The target is a stress responsive alpha/beta barrel protein from Mucilaginibacter.

Target sequence: MITDAFVHNVFFWLKNPADTATFVEGVKGLANIKHLRDVHVGVPVPSDKPIIESSYHVSLLTIFNSVEDHDLYQVDPIHEDFLANYVKQYVERVMVTDSVDA

Starting minibinder sequence: SAEEALREMLPEVLDEATVREATREILAAVERHRRRRRPQSRYTMTLRADGEERRAIFRIERQADGDLTVTFAGPGGIRLRARLQ

Structure prediction before any mutation:
């Protein structure tokens, strides 16, 4: 069980789905930020089930040991470059969930 | 004082003009937080570091004894925490 964690989960809808591979490389660059505990970069599994959200193009799960580590991640120069060079150019919509232990 | 605590925590890696501006913004938020019954806990500010504008995040949290805890995450990996009465 993942415990003592701040979990930051992000789903990206791209302006042009053909850019998915390029955008994934940008997202993978976030793994170089030192404040992360763990990270997963994914694409949706195709599904016709209404309860399964699969219309996004790229998913990012980041796990931190603390709220402070998450905040340092958000202001890290690598993260700022990601916003400027990838999110602004390629992303149409995002959905974010942040959670801590219950 | 709250200003002294914040200045002692901030000056090590930022120039004095930047520290003064950041301290002013944090103290203004602290004062608003003291007046509100359900205060917003997360704030974003822009600082000048290395000739560039960079984002910083600070949080204000009320403790059980009524004191406020301020945490700051800023350029260059700056991580600071202060407890204010």
């Amino acid at each position: 069980m993942i415990t003592d964690a701040f979990v930051h989960n992000v789903f990206f809808w791209l302006k042009n789905p053909a850019d998915t591979a390029t955008f994934v490389e940008g997202v993978k660059g976030l793994a170089n930020i030192k404040h992360l505990r763990d990270v997963h970069v994914g694409v949706p599994v195709p599904s016709d089930k209404p309860i399964i959200e699969s219309s996004y193009h790229v998913s990012l799960l980041t796990i931190f040991n603390s709220v402070e580590d998450h905040d340092l991640y958000q202001v890290d120069p690598i993260h700022e470059d990601f916003l400027a060079n990838y999110v602004k150019q390629y992303v149409e919509r995002v959905m974010v969930t942040d959670s801590v232990d219950a | 004082s709250a200003e002294e605590a914040l200045r002692e925590m901030l000056p090590e890696v930022l120039d004095e003009a930047t520290v003064r501006e950041a301290t002013r913004e944090i103290l203004a938020a602290v004062e608003r937080h003291r007046r509100r019954r359900r205060p917003q806990s997360r704030y974003t500010m822009t600082l000048r570091a290395d000739g560039e504008e960079r984002r910083a995040i600070f949080r204000i949290e009320r403790q059980a004894d009524g004191d406020l805890t301020v945490t700051f995450a800023g350029p260059g990996g700056i991580r600071l925490r202060a407890r204010l009465q």

All structures and binding outcomes described here are computed predictions, not measurements.

The first mutant of the starting binder, which serves as the working design until bettered, has lysine in place of Arg55 and arginine in place of both Ala56 and Ile57. On the binder's second strand, Arg55 forms a salt bridge with target Glu80 and a hydrogen bond to the backbone of target Gln74. Ala56 grazes target Val75, and Ile57 rests against target Asp71, Gln74 and Val75. Once these mutations are made, the predicted interaction is undermined. No reliable binding pose emerges, perhaps because lysine cannot reproduce arginine's hydrogen bonding, or because a charge suits the Ile57 site poorly.

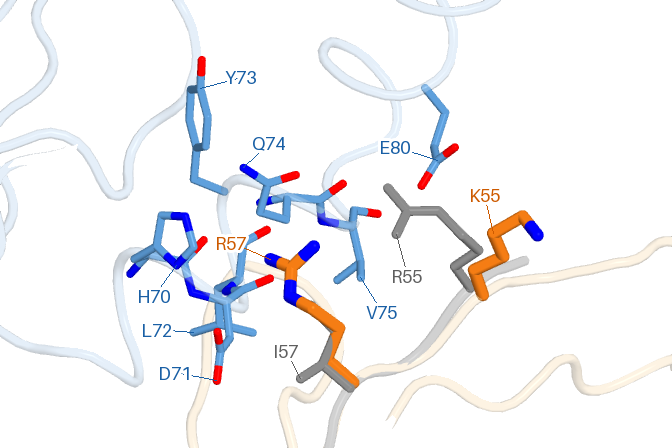
Lysine in place of Arg55 and arginine in place of Ile57, overlaid on the earlier pose near target Asp71, Gln74, Val75 and Glu80, with old side chains gray, new ones orange and target residues blue. Dashes in these pictures mark polar contacts in a single prediction; some don't hold up in repeat predictions, and the text doesn't count them.

The next mutant has leucine in place of Val19, valine in place of Ile57 and of Thr71, and phenylalanine in place of Arg79. Val19 makes no steady target contact, Ile57 covers target Asp71, Gln74 and Val75, and Thr71 brushes target Glu68. Arg79 pairs with target Asp69 and leans on target Leu72. The thing to know about this set is that it weakens the modelled interaction. The binder's placement becomes uncertain, and shortening residue 57 may be partly responsible.

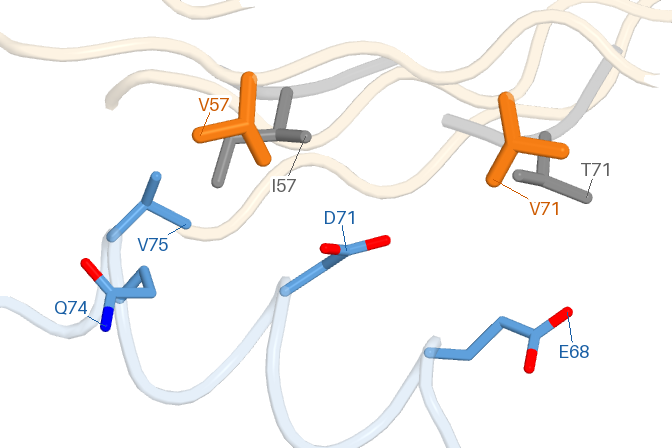
Valine in place of Ile57 and Thr71, with target Glu68, Asp71, Gln74 and Val75.

Another mutant puts leucine in place of Arg55, alanine in place of Arg59, glutamate in place of Ala73 and glutamine in place of Arg79. The three arginines pair with target Glu80, Asp71 and Asp69, respectively. Arg59 also lies against target Val67, and Ala73 against target Asp71 and Leu72. These mutations seem to diminish predicted affinity, leaving no dependable pose. Removing three positive charges while adding a negative one probably suits this acidic surface badly.

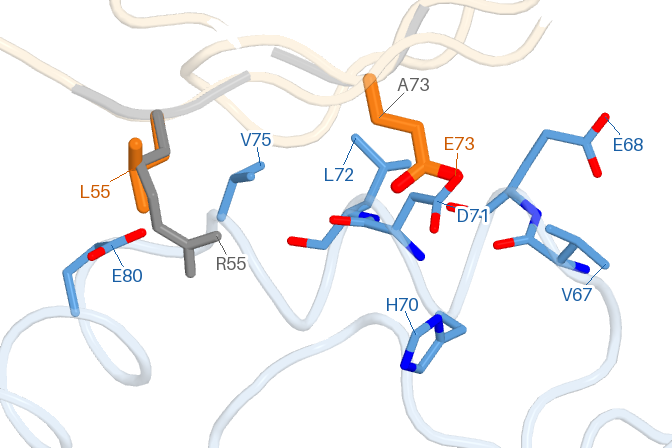
Leucine in place of Arg55 and glutamate in place of Ala73, overlaid on the earlier pose near target Asp71, Leu72 and Glu80.

Next come alanine in place of Ser41 and leucine in place of both Gly74 and Arg79. Ser41 has no lasting target contact, Gly74 skims target Leu72 and Val75, and Arg79 meets target Asp69 and Leu72. With these in place, the predicted interaction is strengthened, and this mutant becomes the working design. Leu79 gives up the salt bridge and lies against target Glu68, while Leu74 remains marginal and Ala41 makes no contact. Elsewhere in the binder, Arg42 gains a salt bridge with target Asp71, Arg55 presses against target Glu80, and Pro75 settles on target Val75. Replacing a flexible glycine may steady the third strand, although no mutation can be credited alone.

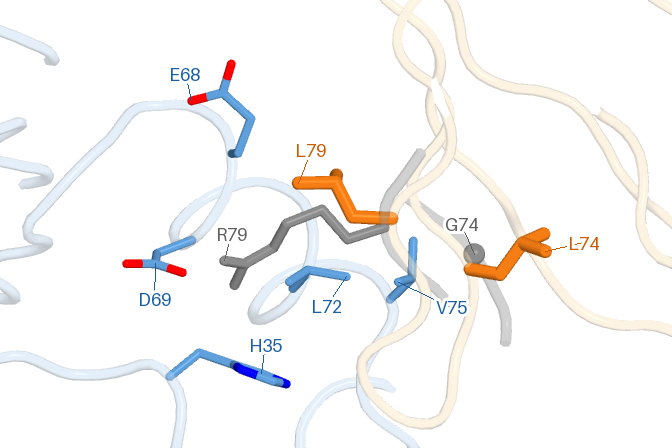
Leucine in place of Arg79 and Gly74, with target Glu68, Asp69, Leu72 and Val75.

The following mutant has methionine in place of Arg55, threonine in place of Arg59, glutamine in place of Ala73 and glutamate in place of Arg81. The arginines form salt bridges with target Glu80, Asp71 and Glu68, respectively, and Ala73 sits against target Asp71 and Leu72. This combination greatly weakens the computed interaction. It yields no trustworthy pose, plausibly because all three charge pairs are removed and binder Glu81 would repel target Glu68.

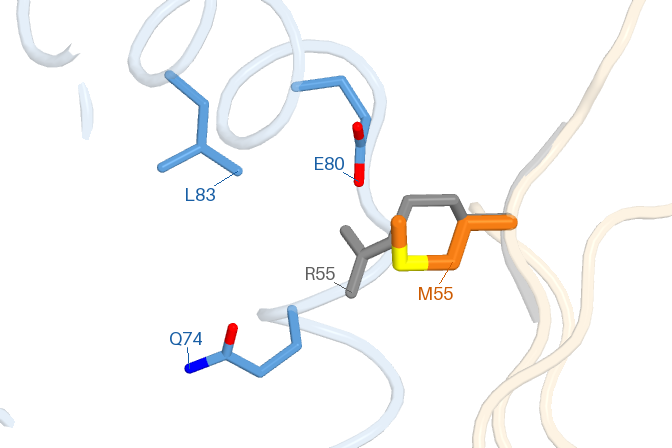
Methionine in place of Arg55, overlaid on the earlier pose near target Gln74, Glu80 and Leu83.

Alanine in place of Glu8, serine in place of Asp15 and glutamate in place of Arg38 alter the binder's first helix and two loops, at sites without steady target contact. The mutations seem to leave predicted affinity intact, and the working design is unchanged. The new residues also stay clear of the target, which may explain the tolerance.

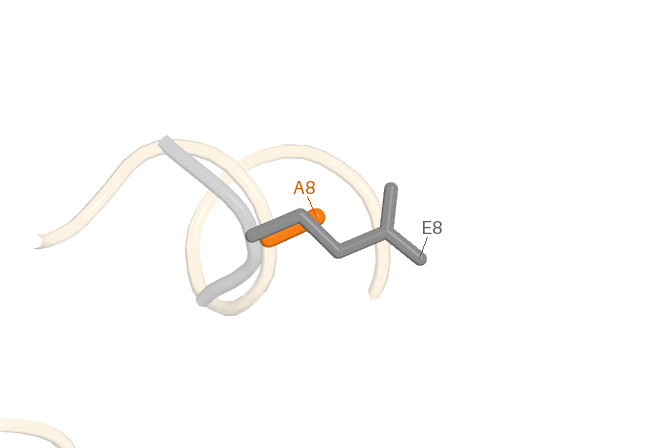
Alanine in place of Glu8, with no target residue near enough to draw.

A further mutant carries histidine in place of Arg55, alanine in place of Leu74, threonine in place of Gly77 and phenylalanine in place of Ile78. Arg55 pairs with target Glu80. The other three lightly touch target Leu72, with Leu74 also near target Val75 and Gly77 near target His35. Once these are introduced, the predicted interaction is severely undermined. The binder finds no convincing placement. Histidine, shorter than arginine and mostly uncharged, is unlikely to sustain the salt bridge.

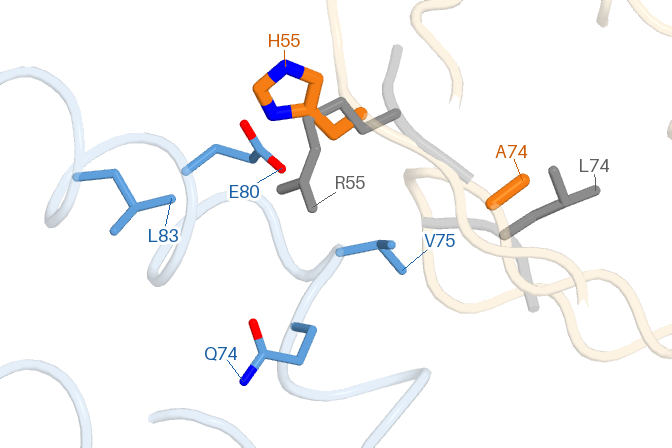
Histidine in place of Arg55 and alanine in place of Leu74, with target Gln74, Val75 and Glu80.

Valine in place of Arg55, glutamate in place of Ala56 and valine in place of Pro75 come next. Arg55 engages target Glu80, while Ala56 grazes target Val75 and the loop residue Pro75 rests on it. The thing to know about this trio is that it sharply weakens the modelled interaction. The pose is unresolved. Valine cannot pair with an acid, and losing proline may loosen the loop.

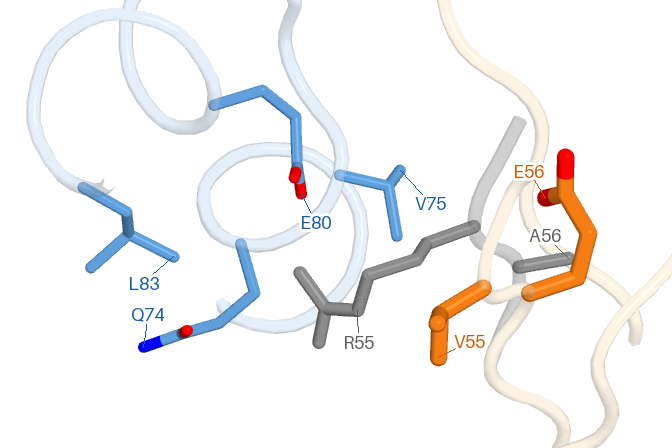
Valine in place of Arg55 and glutamate in place of Ala56, overlaid on the earlier pose near target Gln74, Val75 and Glu80.

The next mutant has serine in place of Ala56, isoleucine in place of Pro75, leucine in place of Ile78 and glutamate in place of Arg81. Ala56 and Pro75 adjoin target Val75, Ile78 brushes target Leu72, and Arg81 pairs with target Glu68. These mutations seem to diminish predicted affinity greatly. No reliable pose is found even with Arg55 retained, which casts suspicion on the charge reversal at 81 and the loss of proline.

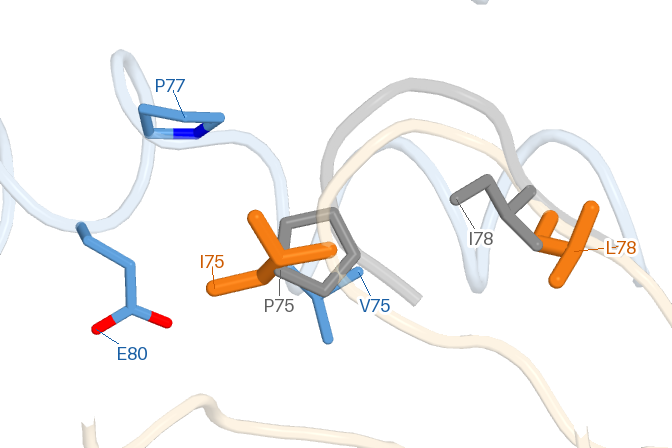
Isoleucine in place of Pro75 and leucine in place of Ile78, with target Val75, Pro77 and Glu80.

Another mutant introduces methionine in place of Glu61, serine in place of Thr71, leucine in place of Phe72 and lysine in place of Arg81. Three of these positions neighbor target Glu68: Glu61 brings a like charge close, Thr71 grazes it, and Arg81 forms a salt bridge. Phe72 has no steady target contact. Once the changes are made, the predicted interaction is strengthened, and all four are carried forward. Lys81 keeps the salt bridge and also lies against target Glu68, while Met61 lightly touches target Val67 and Glu68. Binder Ser71 remains marginal and binder Leu72 makes no contact. Relief of repulsion at 61 is a likely contributor.

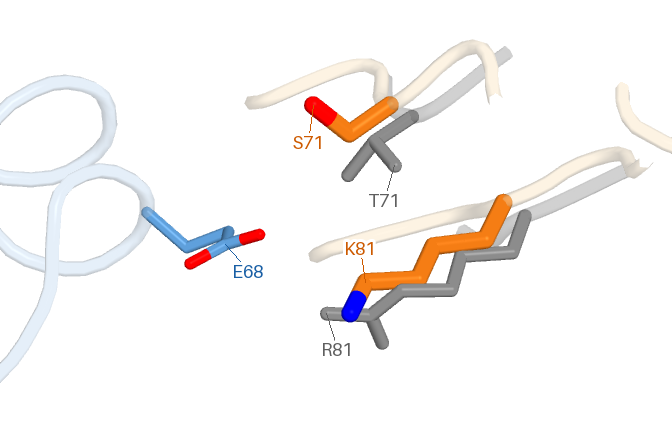
Lysine in place of Arg81 and serine in place of Thr71, with target Glu68.

Phenylalanine in place of Leu74, serine in place of Pro75, leucine in place of Ile78 and histidine in place of Lys81 follow. Leu74 and Ile78 sit at the interface's edge near target Leu72, Pro75 rests on target Val75, and Lys81 pairs with target Glu68. This set weakens the computed interaction. His81 loses steady contact, Ser75 only skims target Val75 and Pro77, and Phe74 and Leu78 stay peripheral. The lost salt bridge and proline contact probably outweigh some added packing of binder Arg59 against target Asp71.

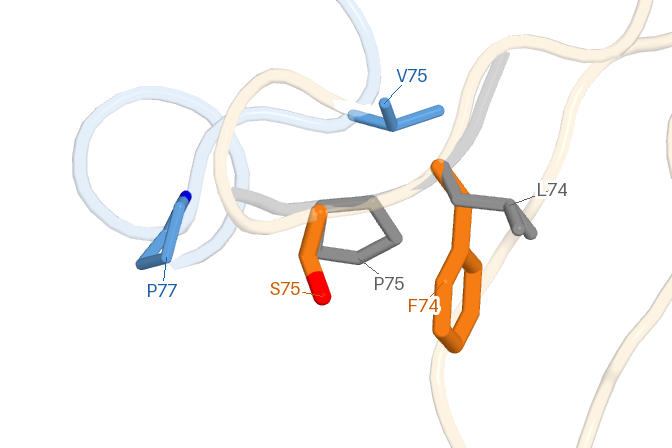
Serine in place of Pro75 and phenylalanine in place of Leu74, with target Val75 and Pro77.

The next mutant has histidine in place of Arg55, lysine in place of Ser71, and asparagine in place of both Ala73 and Lys81. Arg55 holds target Gln74 and Glu80, Ala73 abuts target Asp71 and Leu72, and target Glu68 is brushed by Ser71 and paired with Lys81. Predicted affinity seems to fall steeply. No credible pose remains, suggesting that the new lysine cannot make up for two lost salt bridges and added bulk at 73.

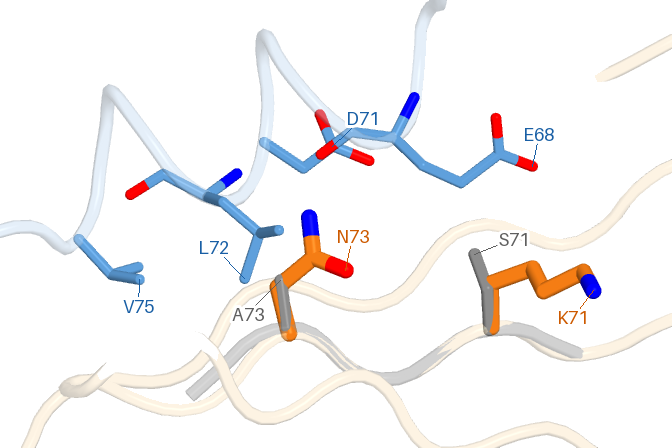
Asparagine in place of Ala73 and lysine in place of Ser71, overlaid on the earlier pose near target Glu68, Asp71 and Leu72.

Leucine in place of Ala73, lysine in place of Leu74 and asparagine in place of Gly77 are then combined. Ala73 fits against target Asp71 and Leu72, Leu74 skims target Leu72 and Val75, and Gly77 skims target His35 and Leu72. Once they are made, the predicted interaction is badly undermined. The placement is uncertain although every salt-bridging residue is retained, so crowding at 73 or 77 is a plausible cause.

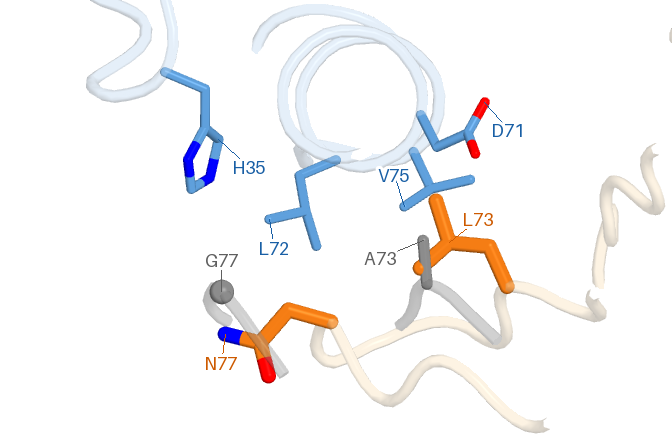
Leucine in place of Ala73 and asparagine in place of Gly77, with target His35, Asp71, Leu72 and Val75.

A further mutant has serine in place of Thr18, tyrosine in place of Leu74 and arginine in place of Lys81. Thr18 makes no steady contact, Leu74 grazes target Leu72 and Val75, and Lys81 pairs with target Glu68. The thing to know about these mutations is that they leave the modelled interaction essentially alone, so the working design stands. Ser18 and Tyr74 behave like their predecessors, while Arg81 only brushes target Glu68. Keeping a positive charge nearby may be enough here.

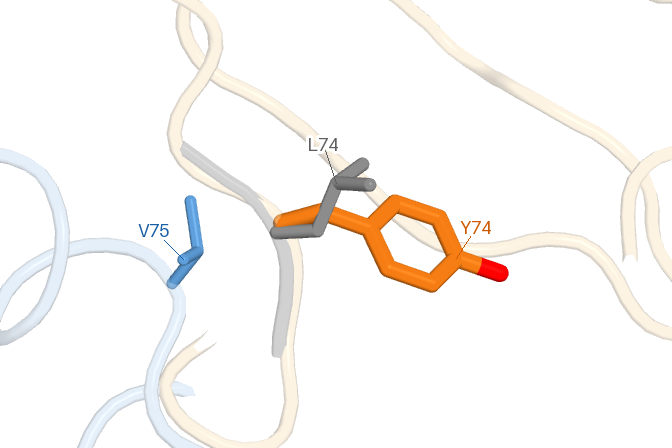
Tyrosine in place of Leu74, with target Val75.

Next are lysine in place of Arg55 and of Arg59, methionine in place of Ile57 and glutamate in place of Lys81. Arg55, Arg59 and Lys81 pair with target Glu80, Asp71 and Glu68, respectively, while Ile57 covers target Asp71, Gln74 and Val75. The mutations seem to diminish predicted affinity sharply, and no dependable pose results. Repulsion between binder Glu81 and target Glu68 may contribute, obscuring whether the three conservative changes are tolerable.

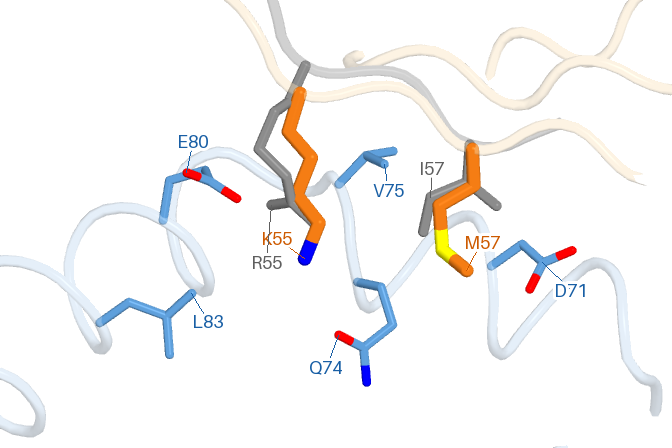
Methionine in place of Ile57 and lysine in place of Arg55, with target Asp71, Gln74, Val75 and Glu80.

Another mutant has arginine in place of Pro11 and lysine in place of Glu12 on the first helix, with isoleucine in place of Thr46 and proline in place of Arg48 on the first strand. None of these residues steadily touches the target. Once they are replaced, the predicted interaction is strengthened, and this becomes the working design. The new residues make no steady contacts either, so the contacts do not explain the gain. An effect on the binder's fold or overall charge is possible.

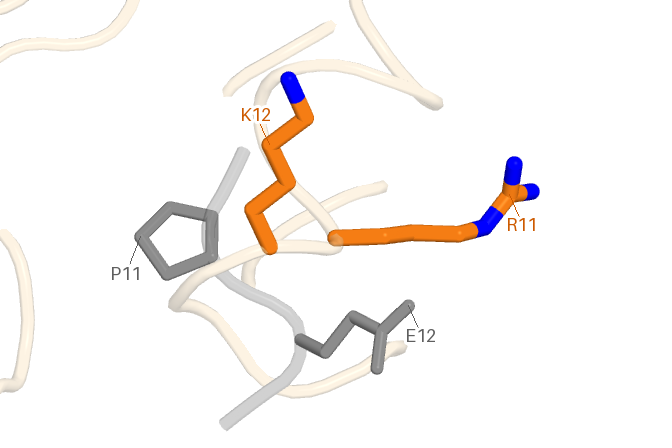
Arginine in place of Pro11 and lysine in place of Glu12, with the old binder overlaid on the new pose and no target residue near enough to draw.

Threonine in place of Arg36, histidine in place of Tyr43 and leucine in place of Ala49 alter a loop and the first strand, again at sites lacking steady target contact. This set strengthens the computed interaction and joins the working design. None of the replacements engages the target, leaving the reason unclear.

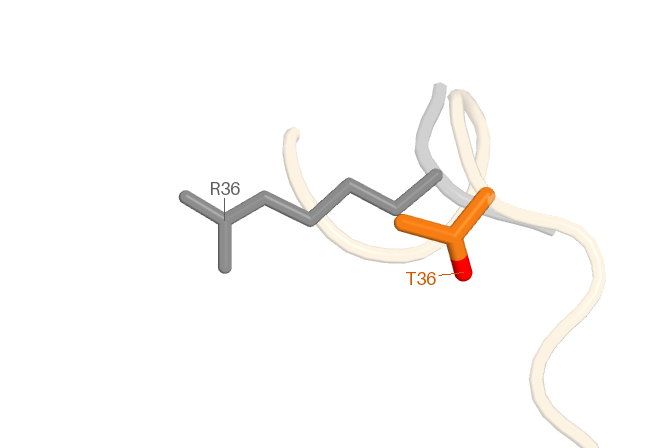
Threonine in place of Arg36, with no target residue near enough to draw.

The next mutant has valine in place of Ala73 and of Leu79, and glycine in place of Pro75 and of Ile78. Ala73 meets target Asp71 and Leu72, Leu79 lies against target Glu68 and Leu72, Pro75 rests on target Val75, and Ile78 brushes target Leu72. These mutations seem to diminish predicted affinity greatly and are not kept. Val73 and Gly78 retain the old contacts, but Val79 no longer reaches target Glu68 and Gly75 only skims target Val75 and Pro77. Binder Lys81 loses its packing against target Glu68, although Arg59 gains some against target Asp71. Thinner packing and two flexible glycines probably contribute to the decline.

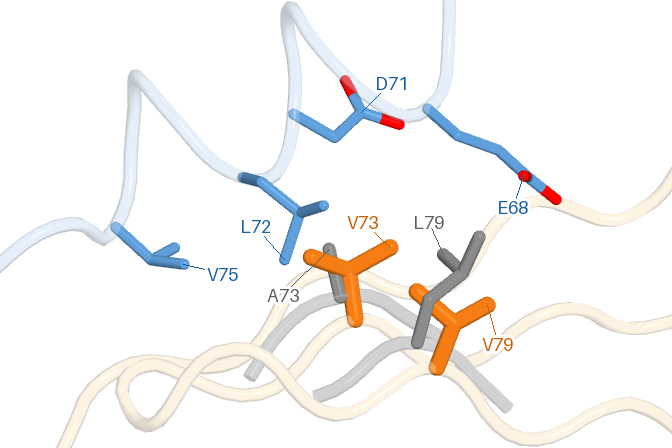
Valine in place of Ala73 and Leu79, with target Glu68, Asp71, Leu72 and Val75.

The best design overall is the one completed by Thr36, His43 and Leu49. It also retains Ala41, Leu74 and Leu79; Met61, Ser71, Leu72 and Lys81; and Arg11, Lys12, Ile46 and Pro48. It is predicted to bind far better than the starting design, with a confidently modelled interface.

Final sequence: SAEEALREMLRKVLDEATVREATREILAAVERHRRTRRPQARHTMILPLDGEERRAIFRIMRQADGDLTVSLALPGGILLKARLQ

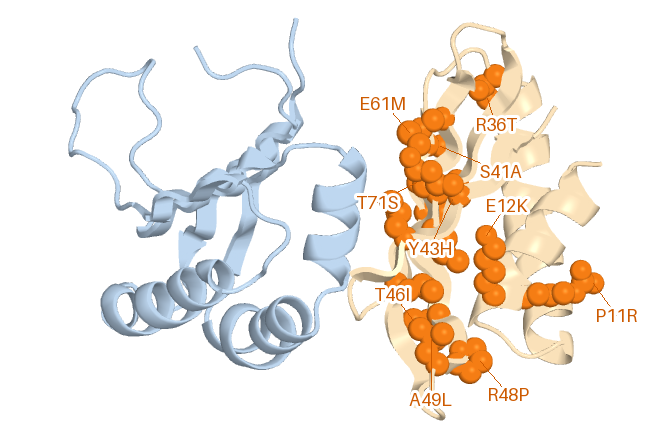
The final complex, with the target pale blue, the binder pale orange and side chains that differ from the start shown as orange spheres.

Against this acidic, mostly helical site, the predictions favor binder strands that combine positive side chains with close nonpolar packing. Arg55 pairs with target Glu80 and hydrogen-bonds to the backbone of target Gln74, Arg59 pairs with target Asp71 and rests on target Val67, and Lys81 pairs with target Glu68. Arginine also appears acceptable at 81. The favored nonpolar residues are Ile57 over target Asp71, Gln74 and Val75, a small alanine at 73 against target Asp71 and Leu72, proline at 75 on target Val75, and leucine at 79 across target Glu68 and Leu72. The starting salt bridge to target Asp69 appears dispensable, and position 74 accommodates leucine or tyrosine.

The predictions disfavor acids near target Glu68, at binder position 81 and possibly 61. They also disfavor larger residues at 73 or 77, and replacement of Arg55, Ile57, Arg59 or Pro75. Because every mutant combines several mutations, these preferences are inferred from recurring patterns, with no single position tested alone.